Editing a minibinder against an IrrE N-terminal-like domain protein

A methionine on one of the target's strands offered its flexible, nonpolar side chain to both the strand and the third helix of a 92-residue minibinder. The target was an IrrE N-terminal-like domain-containing protein from Alicyclobacillaceae. All structures and binding changes here were computed predictions, not experimental observations.

Target sequence: MSVHMPEEIHGAVQQLVDTFETNDPFRLSRLLHLHLLPGRTPAGIWGILMRYDNESFFGYDISISADKQRIYIAHEIGHLVLHGDHAPLFLELDEPRPSALEAEAQAFATDLLQEPERSLLQLNENWVLGHLGP

Starting binder, the first working design: MKKKKIKVHFELFDDPPDSLGDKQLVVLLVFVILDFLEEKMGMSREEVQEKKEKVLKKAGLSESDVPPEKFKDLYKQIKDWIENIFDEILKV

1. As for F13V, the mutant was predicted to bind about as well as the starting design. Binder F13, in the loop after the strand, had rested against target G44, while valine found no lasting partner. The pose shifted and binder K7 lost its backbone hydrogen bond to target R51, apparently at little net cost. The edit was not kept.

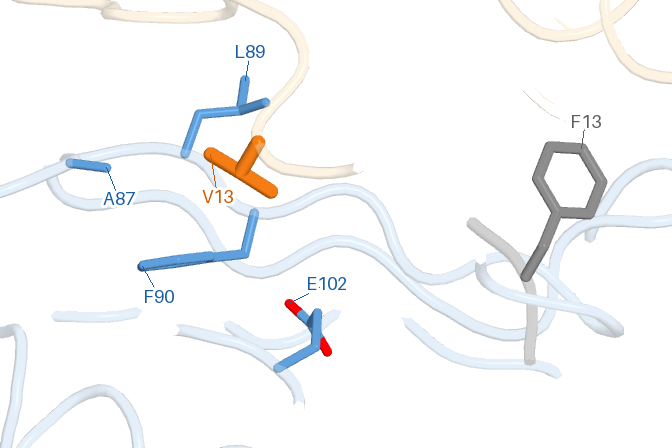
F13V near target A87, L89, F90 and E102, with the old binder laid onto the new pose, the old side chain gray, the new one orange and target residues blue. Only one of the repeated predictions is pictured each time, with dashes for its possible hydrogen bonds; the description keeps to bonds found in a majority of the models.

2. V92I gave a computed affinity that roughly matched the working design's, and was set aside. At the binder's C terminus, valine had touched target H35, E55 and F57, and isoleucine retained H35 and F57. This end of the chain seemed to accept either branched hydrophobic residue.

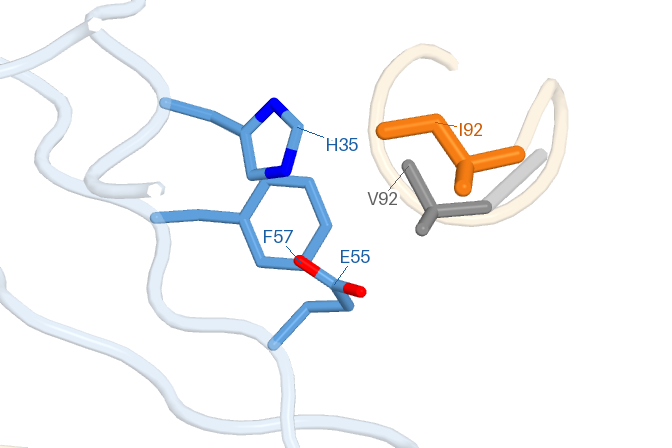
V92I beside target H35, E55 and F57.

3. In a word, the prediction for L34F was neutral. Leucine in the binder's first helix had only grazed target L93, and phenylalanine made no persistent contact in the shifted pose. The larger ring presumably had no target surface to bury, and leucine stayed.

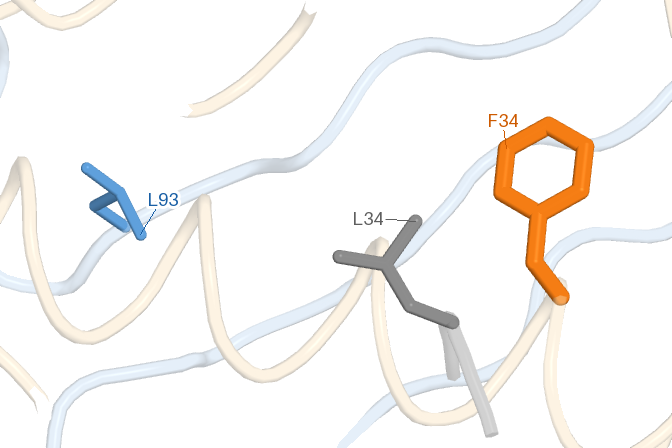
L34F with target L93.

4. With L12S, the modelled binder held the target about as firmly as before. Serine gave up the contact that this strand leucine had made with target I45, and the pose moved. That hydrophobic contact appeared dispensable, but the edit was not adopted.

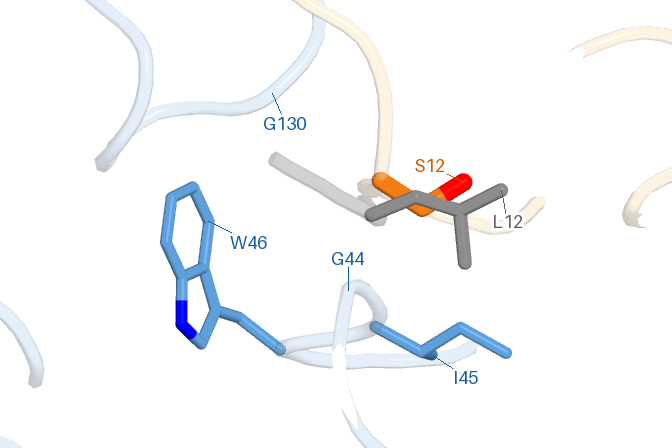
L12S near target G44, I45, W46 and G130.

5. Against the working design, E11L was predicted to make a better binder. Glutamate on the binder's strand had sat close to target E76 and E102, all negatively charged. Leucine preserved the backbone hydrogen bonds to target W46 and G47 and settled against Y72 and H75. The pose shifted, and binder H9 gained a hydrogen bond to target E102. Relief of repulsion and new packing probably both helped, though this mutant could not separate them. E11L was carried forward.

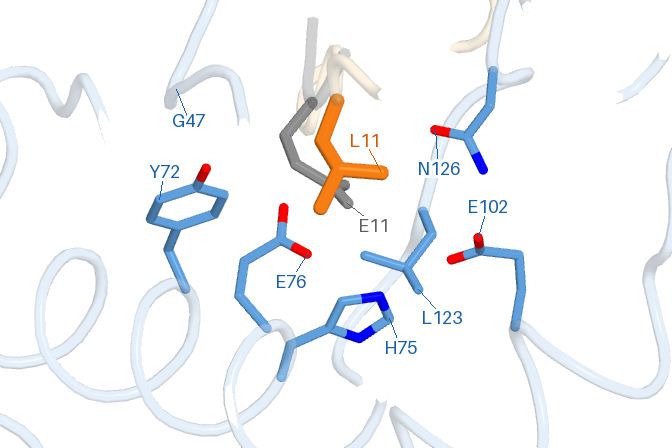
E11L among target G47, Y72, H75, E76, E102 and L123.

6. A59Y moved predicted binding neither up nor down from the new working design. Alanine in the binder's second helix had brushed target W127, whereas tyrosine had no stable partner. Contacts elsewhere were rearranged as the pose shifted, without net benefit, so alanine remained.

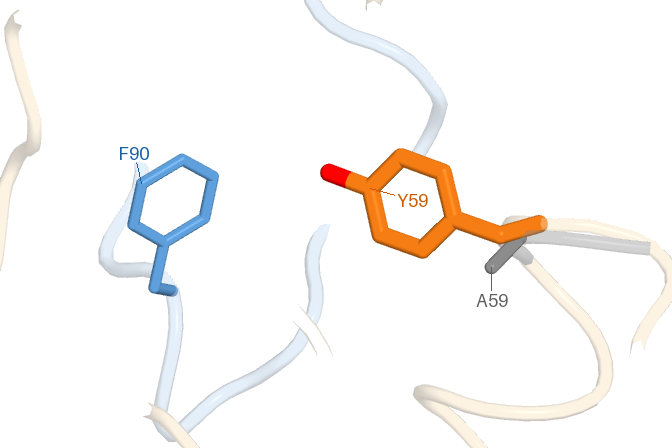
A59Y near target F90, with the old binder laid onto the new pose.

7. As for F13D, predicted binding ended up about where it had been. Binder F13 now lay against target W46, and aspartate replaced that contact with packing and a backbone hydrogen bond at target G44. As with valine, the loop seemed able to do without the ring. The edit was not retained.

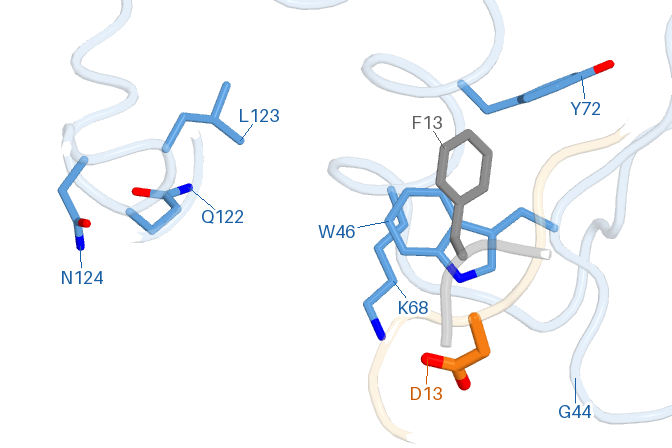
F13D with target G44, W46, K68, Y72 and L123.

8. D22Q increased computed affinity relative to the working design. Neither residue, in the binder's first helix, made sustained contact with the target. In the shifted pose, binder K54 formed a salt bridge with target D94, and binder D14 and I82 reached target G44 and M50, respectively. The benefit was probably indirect, though how losing the charge produced it was unclear. D22Q joined E11L in the working design.

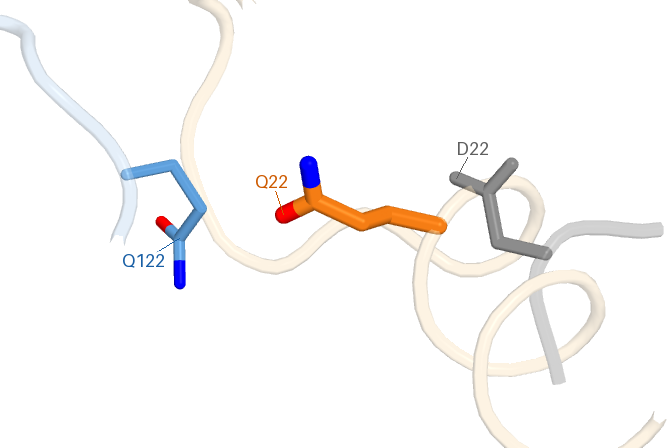
D22Q with target Q122.

9. The one-word prediction for I33V was worse. Isoleucine in the binder's first helix had reached target M50, while the shorter valine touched target F90 instead. A new hydrogen bond from binder K51 to the backbone of target L91 did not compensate, suggesting that covering the methionine mattered more. Isoleucine was kept.

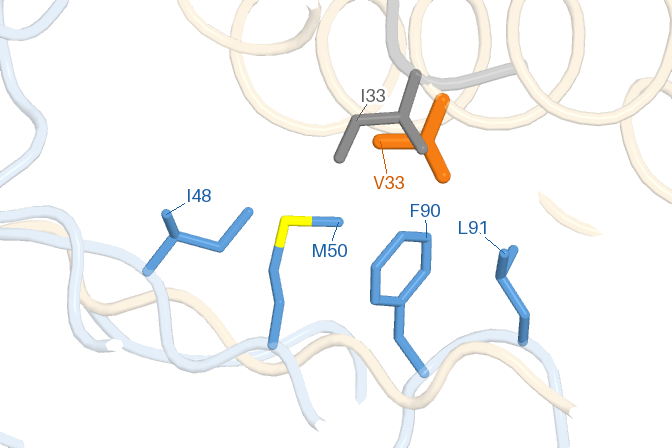
I33V among target I48, M50, F90 and L91.

10. With K7P, the binder was predicted to hold the target far less firmly. Lysine on the binder's strand had leaned on target L89 and F90; proline met R51 and P88 instead, though a backbone hydrogen bond to R51 survived. The pose shifted, and contacts with target D53, G44 and M50 were lost elsewhere. Proline restricts the backbone and lacks an amide hydrogen, so it plausibly distorted the strand pairing. It was rejected.

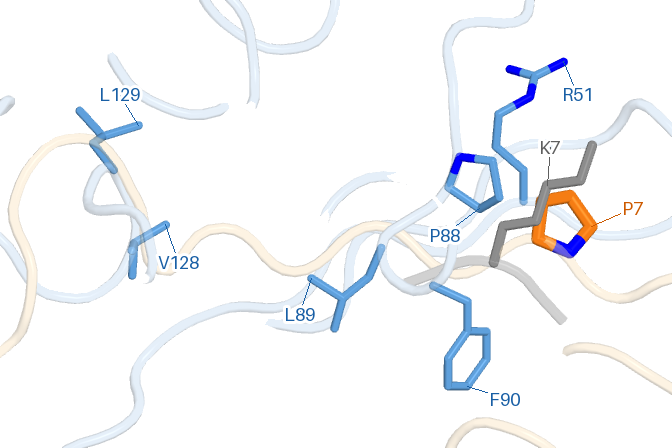
K7P near target R51, P88, L89 and F90.

11. A59Y, tried again on the working design that now carried D22Q, was predicted to leave a poorer binder. Neither side chain engaged the target, but binder K58 lost its hydrogen bond to the backbone of target L93, and binder D14 and I82 let go of target G44 and M50. The bulk tolerated earlier may have fitted this pose less well. The edit was dropped.

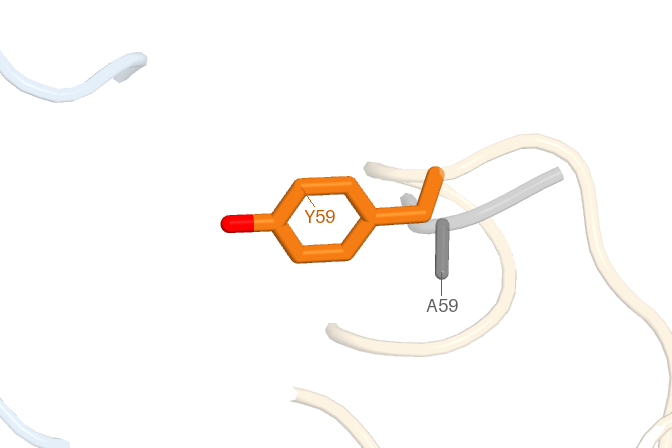
A59Y, with no target residue near enough to draw.

12. Q77E sent predicted binding downward and was discarded. Both glutamine and glutamate, in the binder's third helix, lay against target P42, while elsewhere binder I33 lost target M50. A charge beside the nonpolar proline may have been unfavorable, but the local contacts did not settle the cause.

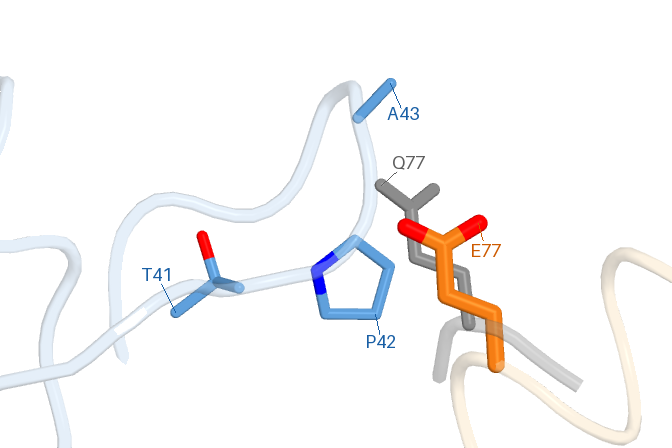
Q77E beside target T41, P42 and A43.

13. As for L34V, the mutant ended up binding worse in the model. Leucine had no regular target partner here, and valine only skimmed target F90. The pose moved, costing contacts with target M50, L93 and L37. Since phenylalanine had been tolerated earlier, the smaller, beta-branched valine may have supported the first helix less well. Leucine again stayed.

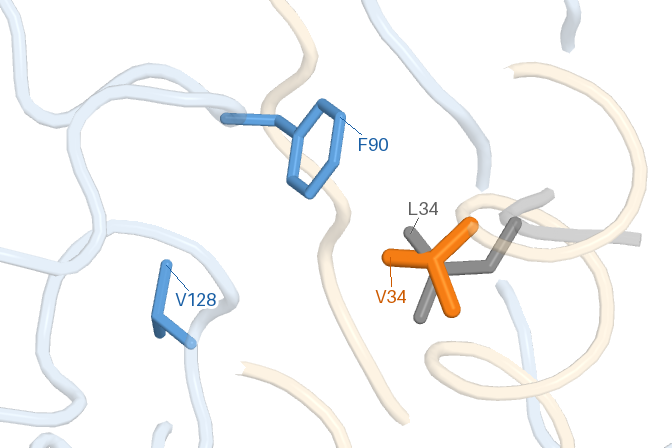
L34V with target F90 and V128.

14. F36Q raised predicted affinity above that of the working design. This first-helix position had no consistent target contact before or after. Elsewhere, binder F13 gained target G44 and binder I82 gained target I48, while binder V8 lost target M50. The polar replacement may have let the binder settle differently, but no direct interaction explained the gain. F36Q was carried forward.

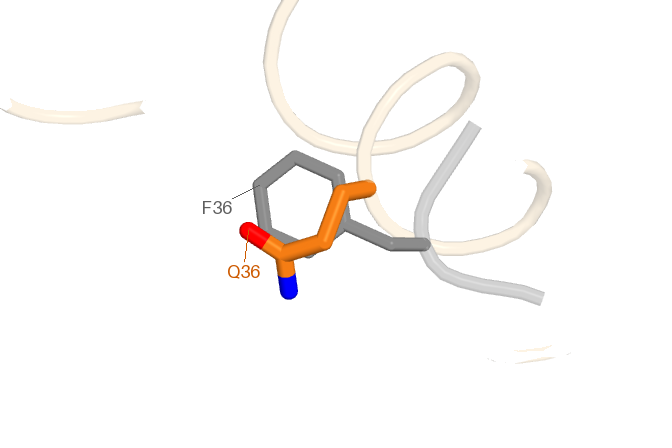
F36Q, with no target residue within drawing distance.

15. Put briefly, the prediction for I89Y was far worse. Isoleucine in the binder's third helix had fitted against target M50, Y52 and F57. Tyrosine kept the aromatic neighbors and added a hydrogen bond to target D53, but lost M50, as did binder I33 and I82. The long, polar-tipped ring probably disrupted the hydrophobic cluster around the methionine, and it was rejected.

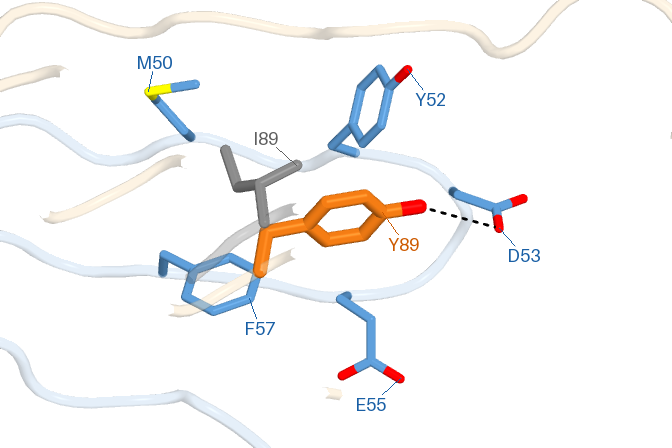
I89Y among target M50, Y52, D53, E55 and F57.

16. With V30L, the binder's modelled grip was about as firm as before. This first-helix position exchanged target F90 for L129. Binder L29 gained target I48, while binder K58 lost its hydrogen bond to target L93. Gains and losses seemed to cancel, and valine remained.

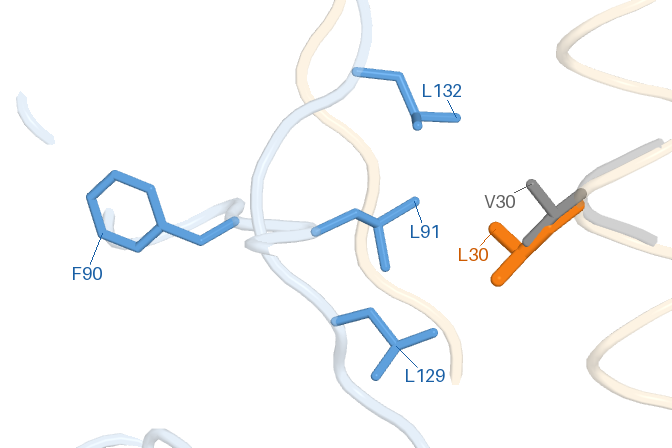
V30L near target F90, L91, L129 and L132.

17. Against the working design, D15L was expected to leave binding essentially unchanged. Aspartate in the loop after the binder's strand had no settled contact, and leucine reached target G44. Glycine offers little surface to bury, which may explain the lack of benefit. The edit was not taken up.

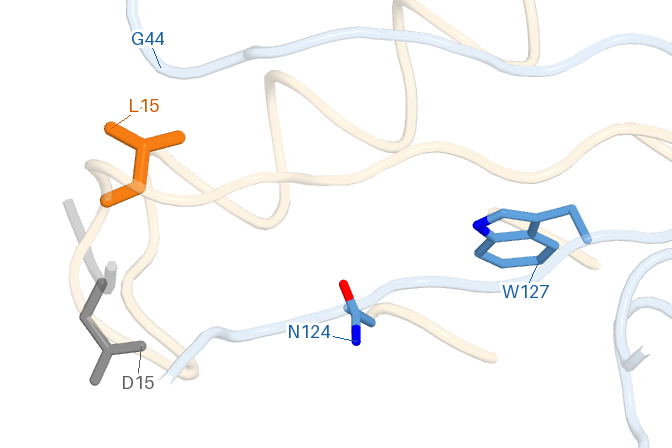
D15L with target G44, N124 and W127.

18. For S19G, the direction of predicted binding was downward. Neither residue held on to the target, yet binder H9, F13 and I82 lost packing against target E102, G44 and I48, respectively, despite new contacts elsewhere with target W46 and L93. Glycine's flexibility may have loosened the first helix, where it sat. Serine was retained.

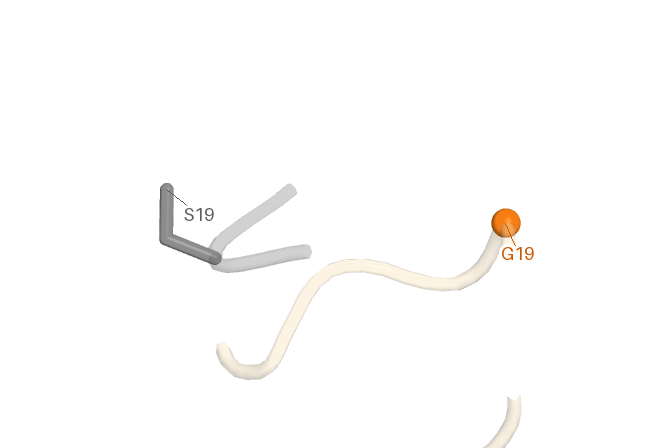
S19G, with the old binder laid onto the new pose and no target residue close enough to draw.

The best design carried E11L/D22Q/F36Q and was predicted to bind far better than the start, with a confidently modelled interface.

Final sequence: MKKKKIKVHFLLFDDPPDSLGQKQLVVLLVFVILDQLEEKMGMSREEVQEKKEKVLKKAGLSESDVPPEKFKDLYKQIKDWIENIFDEILKV

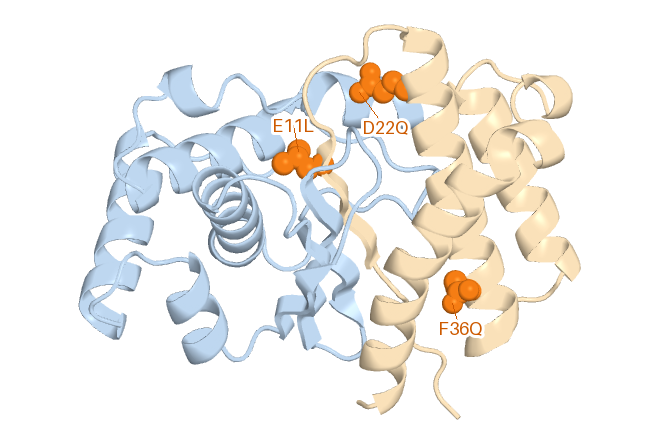
The whole final complex, with the target pale blue, the binder pale orange and the side chains of E11L/D22Q/F36Q as orange spheres.

For this target, the predictions favored a binder strand, residues 7 to 11, whose backbone paired with target W46, G47, L49 and R51. Position 11 did better with nonpolar leucine against target Y72 and H75 than with an acid near target E76 and E102. Binder H9, never edited, supplied hydrogen bonds to those acids and to target H79.

The predictions also favored close hydrophobic cover of target M50, provided by binder I33, I82, I85, F86 and I89. Isoleucine was preferred to a shorter residue at 33 and strongly preferred to tyrosine at 89. Binder W81, also untested, spread across target T41, P42, I45 and I48. Away from direct contact, glutamine was favored at 22 and 36 for uncertain reasons, while positions 12, 13, 15, 30 and 92 tolerated the replacements tried.

The computed results argued most strongly against proline at 7 and tyrosine at 89, and also against glycine at 19, valine at 33 or 34, glutamate at 77 and, once D22Q was present, tyrosine at 59.